Design review of a minibinder against a MarR family regulator

The target was a DNA-binding transcriptional regulator of the MarR family.

Target sequence: MPLDPPAHVRDGYLLLTTAARLVQRRLDDALAPLGLTRAAVIALKAVSPRPLNQEQLAAVVHVQSQTLGRVVARLESGGLVSRKRNPHDRRQFQVEITHAGEAALSAAREAESAAVPADFDGWEILRDQLSHFVNSFQSPRRAGG

Starting binder sequence: SLFSGLTAPQLLALAAAALGDKSVYKYDFDEGADEDEDEDDDEENREAFLFWFSIQFPDVPNAEELVTAVFRAR

A model of the two together, with the target as the first chain:
């Protein structure tokens, strides 16, 4: 084991964050043939159990409601959600998933599941090293304090 | 161990979050969203990551514990 090369450590940090982004890109690429973005899938999953207004949806997905508005508008334009008037407050509308939206969710789940090669033999070694790495962030316990 | 039984993609996401990378959960949610403001509310970031992580990896039963441990260690 090398003792502590500072540049080598910085390269490791870069590789980890780069690998995370590459994995995410692969998942996003699996959605692209379906015409879906990650944000679209997140929003669809959040409204799938029941209609939500935009404020409720923003709270569930933990993003600012103005950011979510653009995602909802795109989903509506694509026919994956619809706006319905709230029966208890006609001034508000709720975002509701459509049949097309439910089909899109099902297809997204399938595509994402297939995007990561399950039989890649390197996963075991990678997993072990990643586990050690994540645990090392808990190692700087106050020792002897 | 707290992280035992996780897949490499799950561990990679946790590792990137531990390093402060926000791209997987604060990515451009609608392309026009801009969060280059230095709004580092750790609790808000933890909640956002936890939600994303739970959506991305729904089969992880102790997700909140894992995410909390990672954000506490940052």
């Amino acid at each position: 084991m090398p003792l502590d090369p500072p540049a080598h450590v910085r390269d490791g940090y870069l590789l980890l964050t780069t690998a995370a982004r590459l994995v995410q890109r692969r998942l996003d690429d699996a959605l692209a043939p379906l015409g879906l973005t990650r944000a679209a899938v997140i929003a669809l999953k959040a409204v799938s159990p029941r209609p939500l207004n935009q404020e409720q949806l923003a709270a569930v997905v933990h993003v600012q409601s103005q950011t979510l508005g653009r995602v909802v508008a795109r989903l509506e334009s694509g026919g994956l959600v619809s706006r319905k008037r709230n029966p208890h407050d006609r001034r508000q509308f709720q975002v509701e998933i459509t049949h097309a939206g439910e089909a899109a969710l099902s297809a997204a789940r399938e595509a994402e599941s297939a995007a990561v090669p399950a039989d890649f033999d390197g996963w075991e070694i990678l997993r072990d090293q990643l586990s050690h790495f994540v645990n090392s962030f808990q190692s700087p316990r106050r020792a002897g304090g | 161990s707290l992280f035992s039984g996780l897949t490499a993609p799950q561990l990679l996401a946790l590792a990137a979050a531990a390093l402060g990378d926000k791209s997987v959960y604060k990515y451009d949610f609608d392309e026009g969203a801009d969060e280059d403001e230095d709004e580092d509310d750790d609790e808000e970031n933890r909640e956002a990551f936890l939600f994303w992580f739970s959506i991305q990896f729904p089969d992880v039963p102790n997700a909140e514990e894992l995410v909390t441990a990672v954000f506490r260690a940052r």

All structures and binding outcomes described here were computed predictions, and none was measured.

Round 1 made the edit E47Q, which came out about level with the starting design by the score. In the binder's second helix, E47 had only grazed target H62, whereas the neutral glutamine packed against it. Elsewhere, binder L6 lost its backbone hydrogen bond to target R127. The closer contact with the histidine brought no net benefit, and the starting design remained the incumbent.

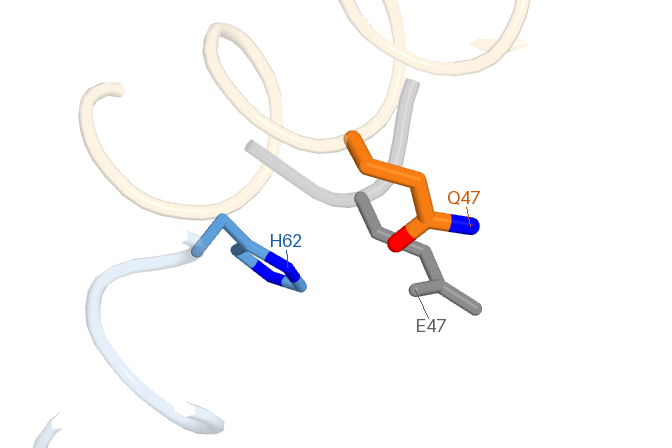
Binder edit E47Q beside target H62, with the old side chain in gray, the new one in orange and target residues in blue. Each close-up shows one of several predicted models, with close polar atoms joined by dashes; some don't hold up in repeat predictions, and the text doesn't count them.

Round 2 tried A18L, and the variant was more likely to bind, by the model. Both the alanine and the leucine, in the binder's first helix, lay against target F137. Since the partner stayed the same, the gain probably came from a larger nonpolar side chain covering the aromatic ring more fully. The backbone hydrogen bond from binder L6 to target R127 disappeared here too. A18L was carried forward.

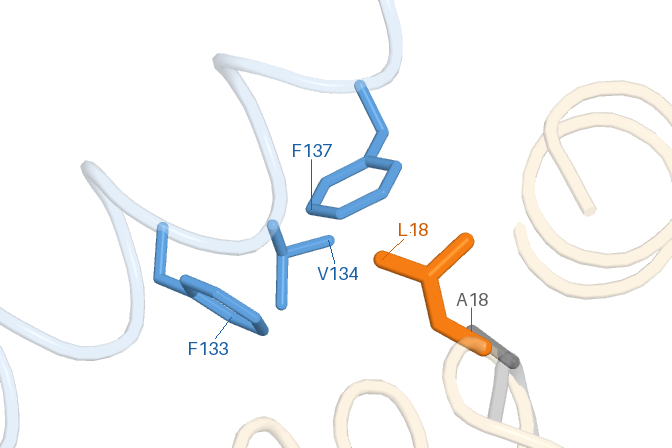
Binder edit A18L with target F133, V134 and F137.

In round 3, V24P was far inferior to the incumbent by the score. Binder V24 sat in the loop after the first helix, where it rested against target Q24 and made a backbone hydrogen bond to target R38. With proline there, the binder could not be placed reliably on the target. Proline restricts backbone geometry and has no amide hydrogen, so it may have prevented the loop shape that these contacts required. The edit was dropped.

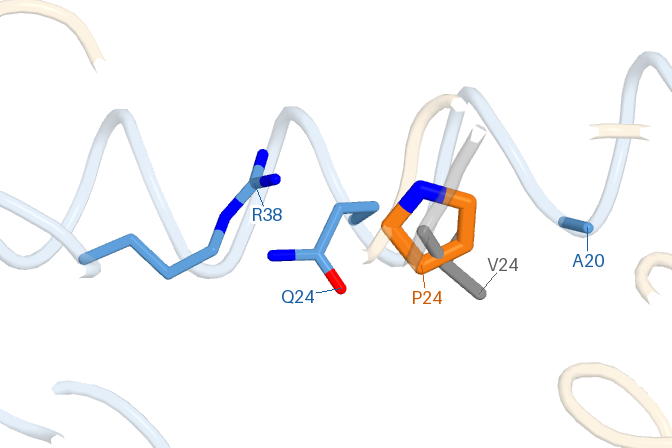
Binder edit V24P with target A20, Q24 and R38.

Round 4 combined L18I with Q56L and left the design much less likely to bind, by the model. Binder L18 had covered target F137, while Q56, in the binder's second helix, had brushed target Q24, L27 and E112. No dependable complex emerged to show the new contacts. Isoleucine branches close to the backbone and might have fitted the ring poorly, and Q56L removed a polar group, but the two effects could not be separated. Neither edit was kept.

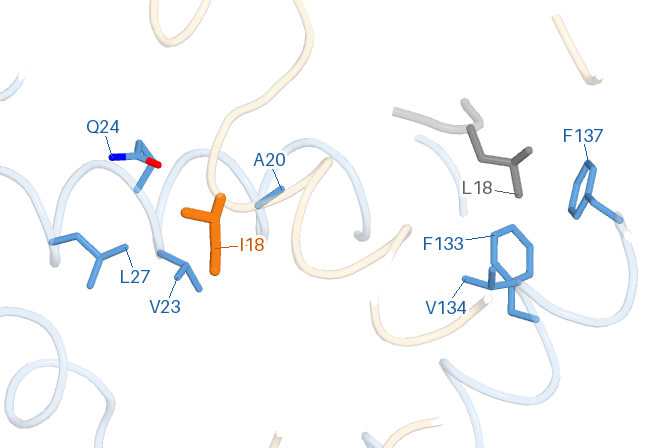
Binder edit L18I, overlaid on the earlier design's pose, with target residues including F133, V134 and F137.

Round 5 paired E47V with I55L, for essentially no change in the score. Both sites lay in the binder's second helix. V47 packed against target H62, which the glutamate had scarcely reached. L55 preserved the isoleucine's packing and backbone hydrogen bond with target K45 and added contact with target I42. Both positions appeared to allow some variation, but the extra packing gave no advantage, and the incumbent stood.

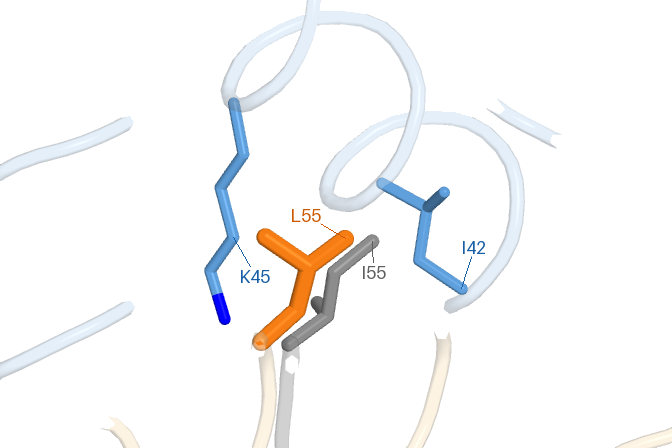
Binder edit I55L with target I42 and K45.

The edit in round 6, F51L, was inferior by the score. From the binder's second helix, F51 had spanned a nonpolar patch formed by target I42, A46, V60 and V61, whereas leucine reached only target A59 and V60. Nearby, binder W52 gained contact with target I42, binder I55 met target V60, and binder Q56 formed a hydrogen bond to target K45. In the binder's loop, however, S23 and V24 lost their hydrogen bonds to target R21 and R38, respectively, and F29 lost contact with target V63. These losses may have outweighed the gains along the helix, and the edit was set aside.

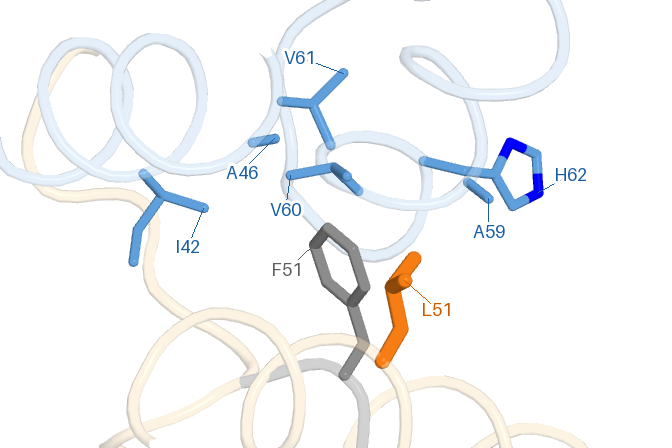
Binder edit F51L with target I42, A46, A59, V60, V61 and H62.

Round 7 introduced A16S and L19I, which made binding far less likely, by the model. In the binder's first helix, A16 had made only glancing contact with target A20, while L19 had nestled among target Y13, L16, T17 and F133. The variant had no trustworthy placement. Reshaping the well-enclosed leucine was a plausible cause, although serine also favors a helix less than alanine does, and this round isolated neither edit. Both were discarded.

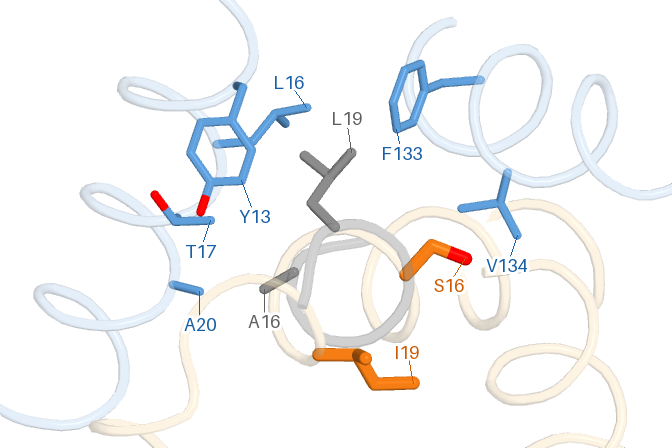
Binder edits A16S and L19I, overlaid on the earlier design's pose, with target Y13, L16, T17, A20 and F133.

Round 8 put V24P together with F51A, and by the score the pair was far inferior. In the incumbent, V24 had engaged target Q24 and R38, and F51 had covered target I42, A46, V60 and V61. The variant's position on the target was too uncertain to assign contacts. Because V24P alone had already caused a large loss, the result said little about F51A. The incumbent was unchanged.

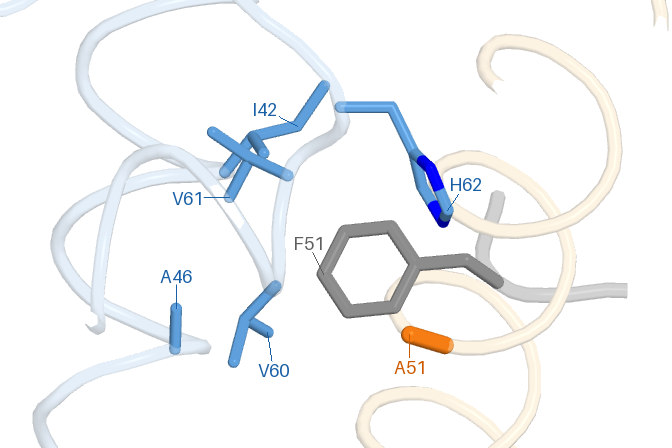
Binder edit F51A, overlaid on the earlier design's pose, with target I42, A46, V60, V61 and H62.

With D21N and E47R, the design in round 9 was less likely to bind, by the model. The binder's loop residue D21 had touched target T17 and formed a salt bridge with target R21, while binder E47 had been at the fringe of target H62. No reliable bound arrangement was predicted. Asparagine removed the charge needed for the salt bridge, a likely cost given that position 47 had tolerated glutamine and valine. A long, positive arginine could have done harm of its own, however, and neither edit was retained.

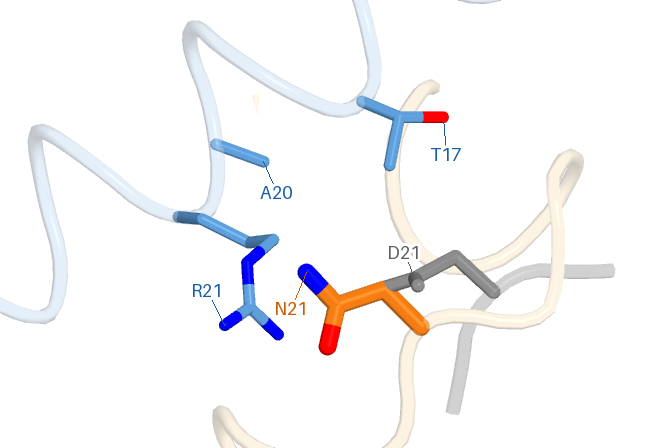
Binder edit D21N with target T17, A20 and R21.

Round 10 tested L18A with F29Y and produced a far inferior design by the score. L18A undid the earlier gain at target F137. The binder's loop residue F29 had sat among target A39, V63, L68 and V71, a nonpolar pocket where a tyrosine hydroxyl might lack room or a hydrogen-bonding partner. The variant could not be positioned with confidence, although the starting design could with the same A18. That cast suspicion on F29Y without establishing its share of the loss. Both edits were dropped.

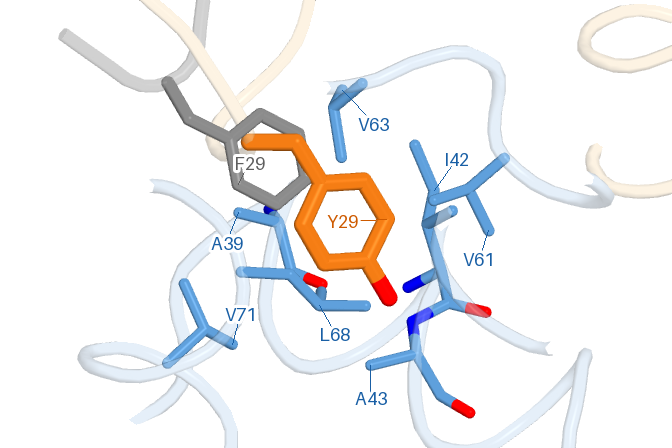
Binder edit F29Y, overlaid on the earlier design's pose, with target residues including A39, V63, L68 and V71.

Round 11 made F51A alone, which was superior by the score. The phenylalanine's packing against target I42, A46, V60 and V61 gave way to faint alanine contacts with target V60, V61 and H62. Binder W52 now lay against target I42, and binder E44 gained packing and a hydrogen bond with target H62, while binder S23 lost its hydrogen bond to target R21.

Size alone could not explain this, since the intermediate leucine had fared worse than either residue, nor could the W52 contact, which F51L had also gained. One possibility was that only alanine left enough room for the second helix to settle near target H62 with little disturbance to the loop. F51A joined A18L in the incumbent.

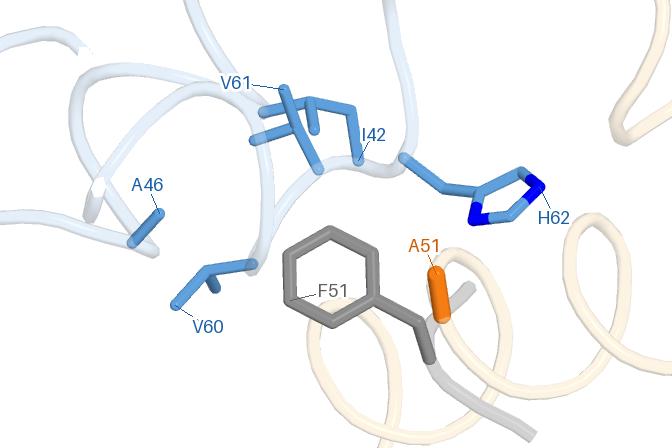
Binder edit F51A with target I42, A46, V60, V61 and H62.

After A13Y in round 12, the design was about as likely to bind as the incumbent, by the model. The alanine, in the binder's first helix, had no consistent target contact, while tyrosine reached target A20 and hydrogen bonded to target Q24. In the binder's loop, S23 gained packing with target R21, and Y27 and D28 formed hydrogen bonds to the target's V61 backbone and T67, respectively. Against this, binder L12, V24 and F29 lost their respective contacts with target V23, Q24 and A39. The changes seemed to cancel, and the incumbent stayed.

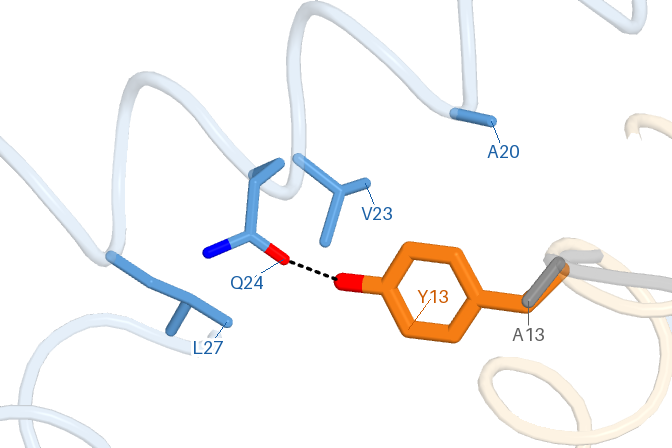
Binder edit A13Y with target A20, V23, Q24 and L27.

Round 13 brought S4D, with no appreciable change in the score. Near the binder's amino terminus, serine and aspartate alike only skimmed target S131, which suggested that the added charge had little to interact with. Farther away, binder F29 lost contact with target L68. The edit was not carried forward.

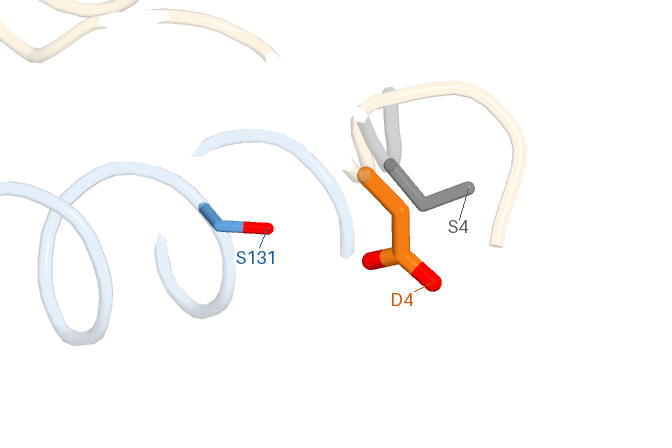
Binder edit S4D beside target S131.

In round 14, L6D made the design much less likely to bind, by the model. L6, in the loop before the binder's first helix, had only light contact with target R127, and the variant yielded no credible complex. That slight contact did not explain so large a loss, especially as aspartate might have been expected to suit an arginine. The leucine may instead have supported the binder's own fold, and it was kept.

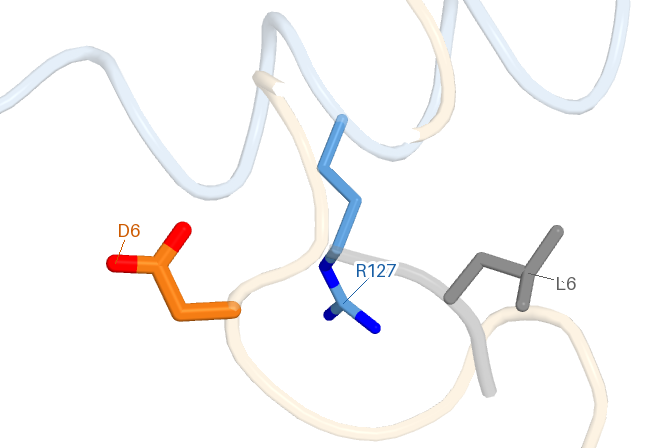
Binder edit L6D, overlaid on the earlier design's pose, with target R127.

Round 15 tried E31D, which roughly tied with the incumbent by the score. The glutamate in the binder's loop had no persistent partner, whereas the shorter aspartate formed a salt bridge with target R70. Binder F29 meanwhile lost contact with target T67. Salt bridges exposed to water often contribute little, which might have been the case here. The incumbent was retained.

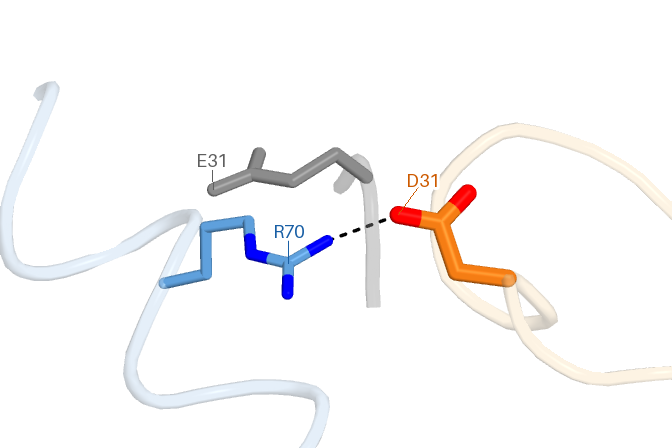
Binder edit E31D, with the old binder overlaid on the new pose, beside target R70.

L19V, the edit in round 16, was far inferior by the score. Binder L19 had fitted among target Y13, L16, T17 and F133, and with valine the binding arrangement became uncertain. This time the loss could be assigned to position 19 alone. Valine is shorter than leucine and, like the isoleucine of round 7, branches next to the backbone, so the site probably depended on leucine's reach and shape. The edit was rejected.

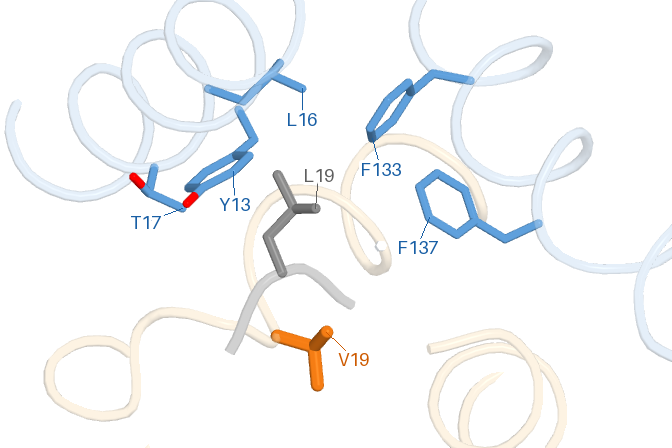
Binder edit L19V, overlaid on the earlier design's pose, with target Y13, L16, T17, F133 and F137.

Round 17 combined P9L with A13Y, and binding became more likely, by the model. Neither original residue in the binder's first helix had held a steady target contact in the incumbent. Now binder L9 packed against target V23, and binder Y13 both rested against target Q24 and hydrogen bonded to it. Leucine offered more nonpolar surface and may also have eased the backbone constraint imposed by proline. Since A13Y alone had been neutral, P9L appeared necessary for the gain, but whether it sufficed without the tyrosine was untested. Both edits were kept.

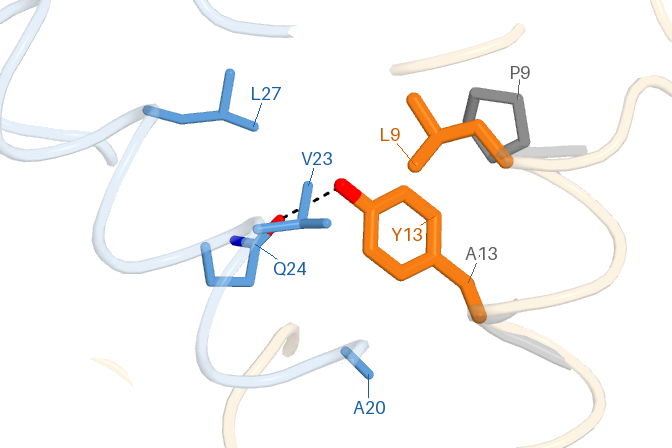
Binder edits P9L and A13Y with target A20, V23, Q24 and L27.

The best design overall was that of round 17, carrying P9L, A13Y, A18L and F51A. It was far superior to the starting design by the score, and its interface was predicted with confidence.

Final binder sequence: SLFSGLTALQLLYLAAALLGDKSVYKYDFDEGADEDEDEDDDEENREAFLAWFSIQFPDVPNAEELVTAVFRAR

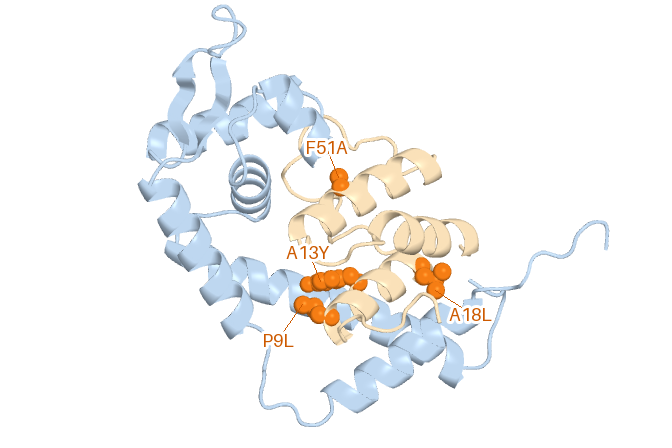
The whole final complex, with the target in pale blue, the binder in pale orange and the side chains changed by P9L, A13Y, A18L and F51A as orange spheres.

Against this target, the predictions favored a largely nonpolar face on the binder's first helix. The clearest preferences were for leucine at position 19, among target Y13, L16, T17 and F133, and leucine at 18, against target F137. Binder L9 and Y13 were favored as a pair, facing target V23 and Q24. Binder F3, A8, L11, L12 and A15 extended this surface, though none was varied.

In the following loop, the favored binders kept an acidic D21 for target R21, V24 beside target Q24, and aromatic Y27 and F29 around target A39, with F29 reaching target V63, L68 and V71. The evidence for D21 and F29 came from paired edits, and Y27 went untested. On the binder's second helix, alanine was preferred at 51, with W52 and I55 supplying nonpolar contact around target I42, and E44 and Q56 hydrogen bonding to target H62 and K45, respectively.

The predictions argued against proline at binder position 24, aspartate at 6, valine at 19 and leucine at 51, and less conclusively against isoleucine at 18 or 19, asparagine at 21 and tyrosine at 29. Added contacts at binder positions 31 and 47 brought little. What the predictions favored most was nonpolar side chains shaped to their sites, with the loop's fit preserved.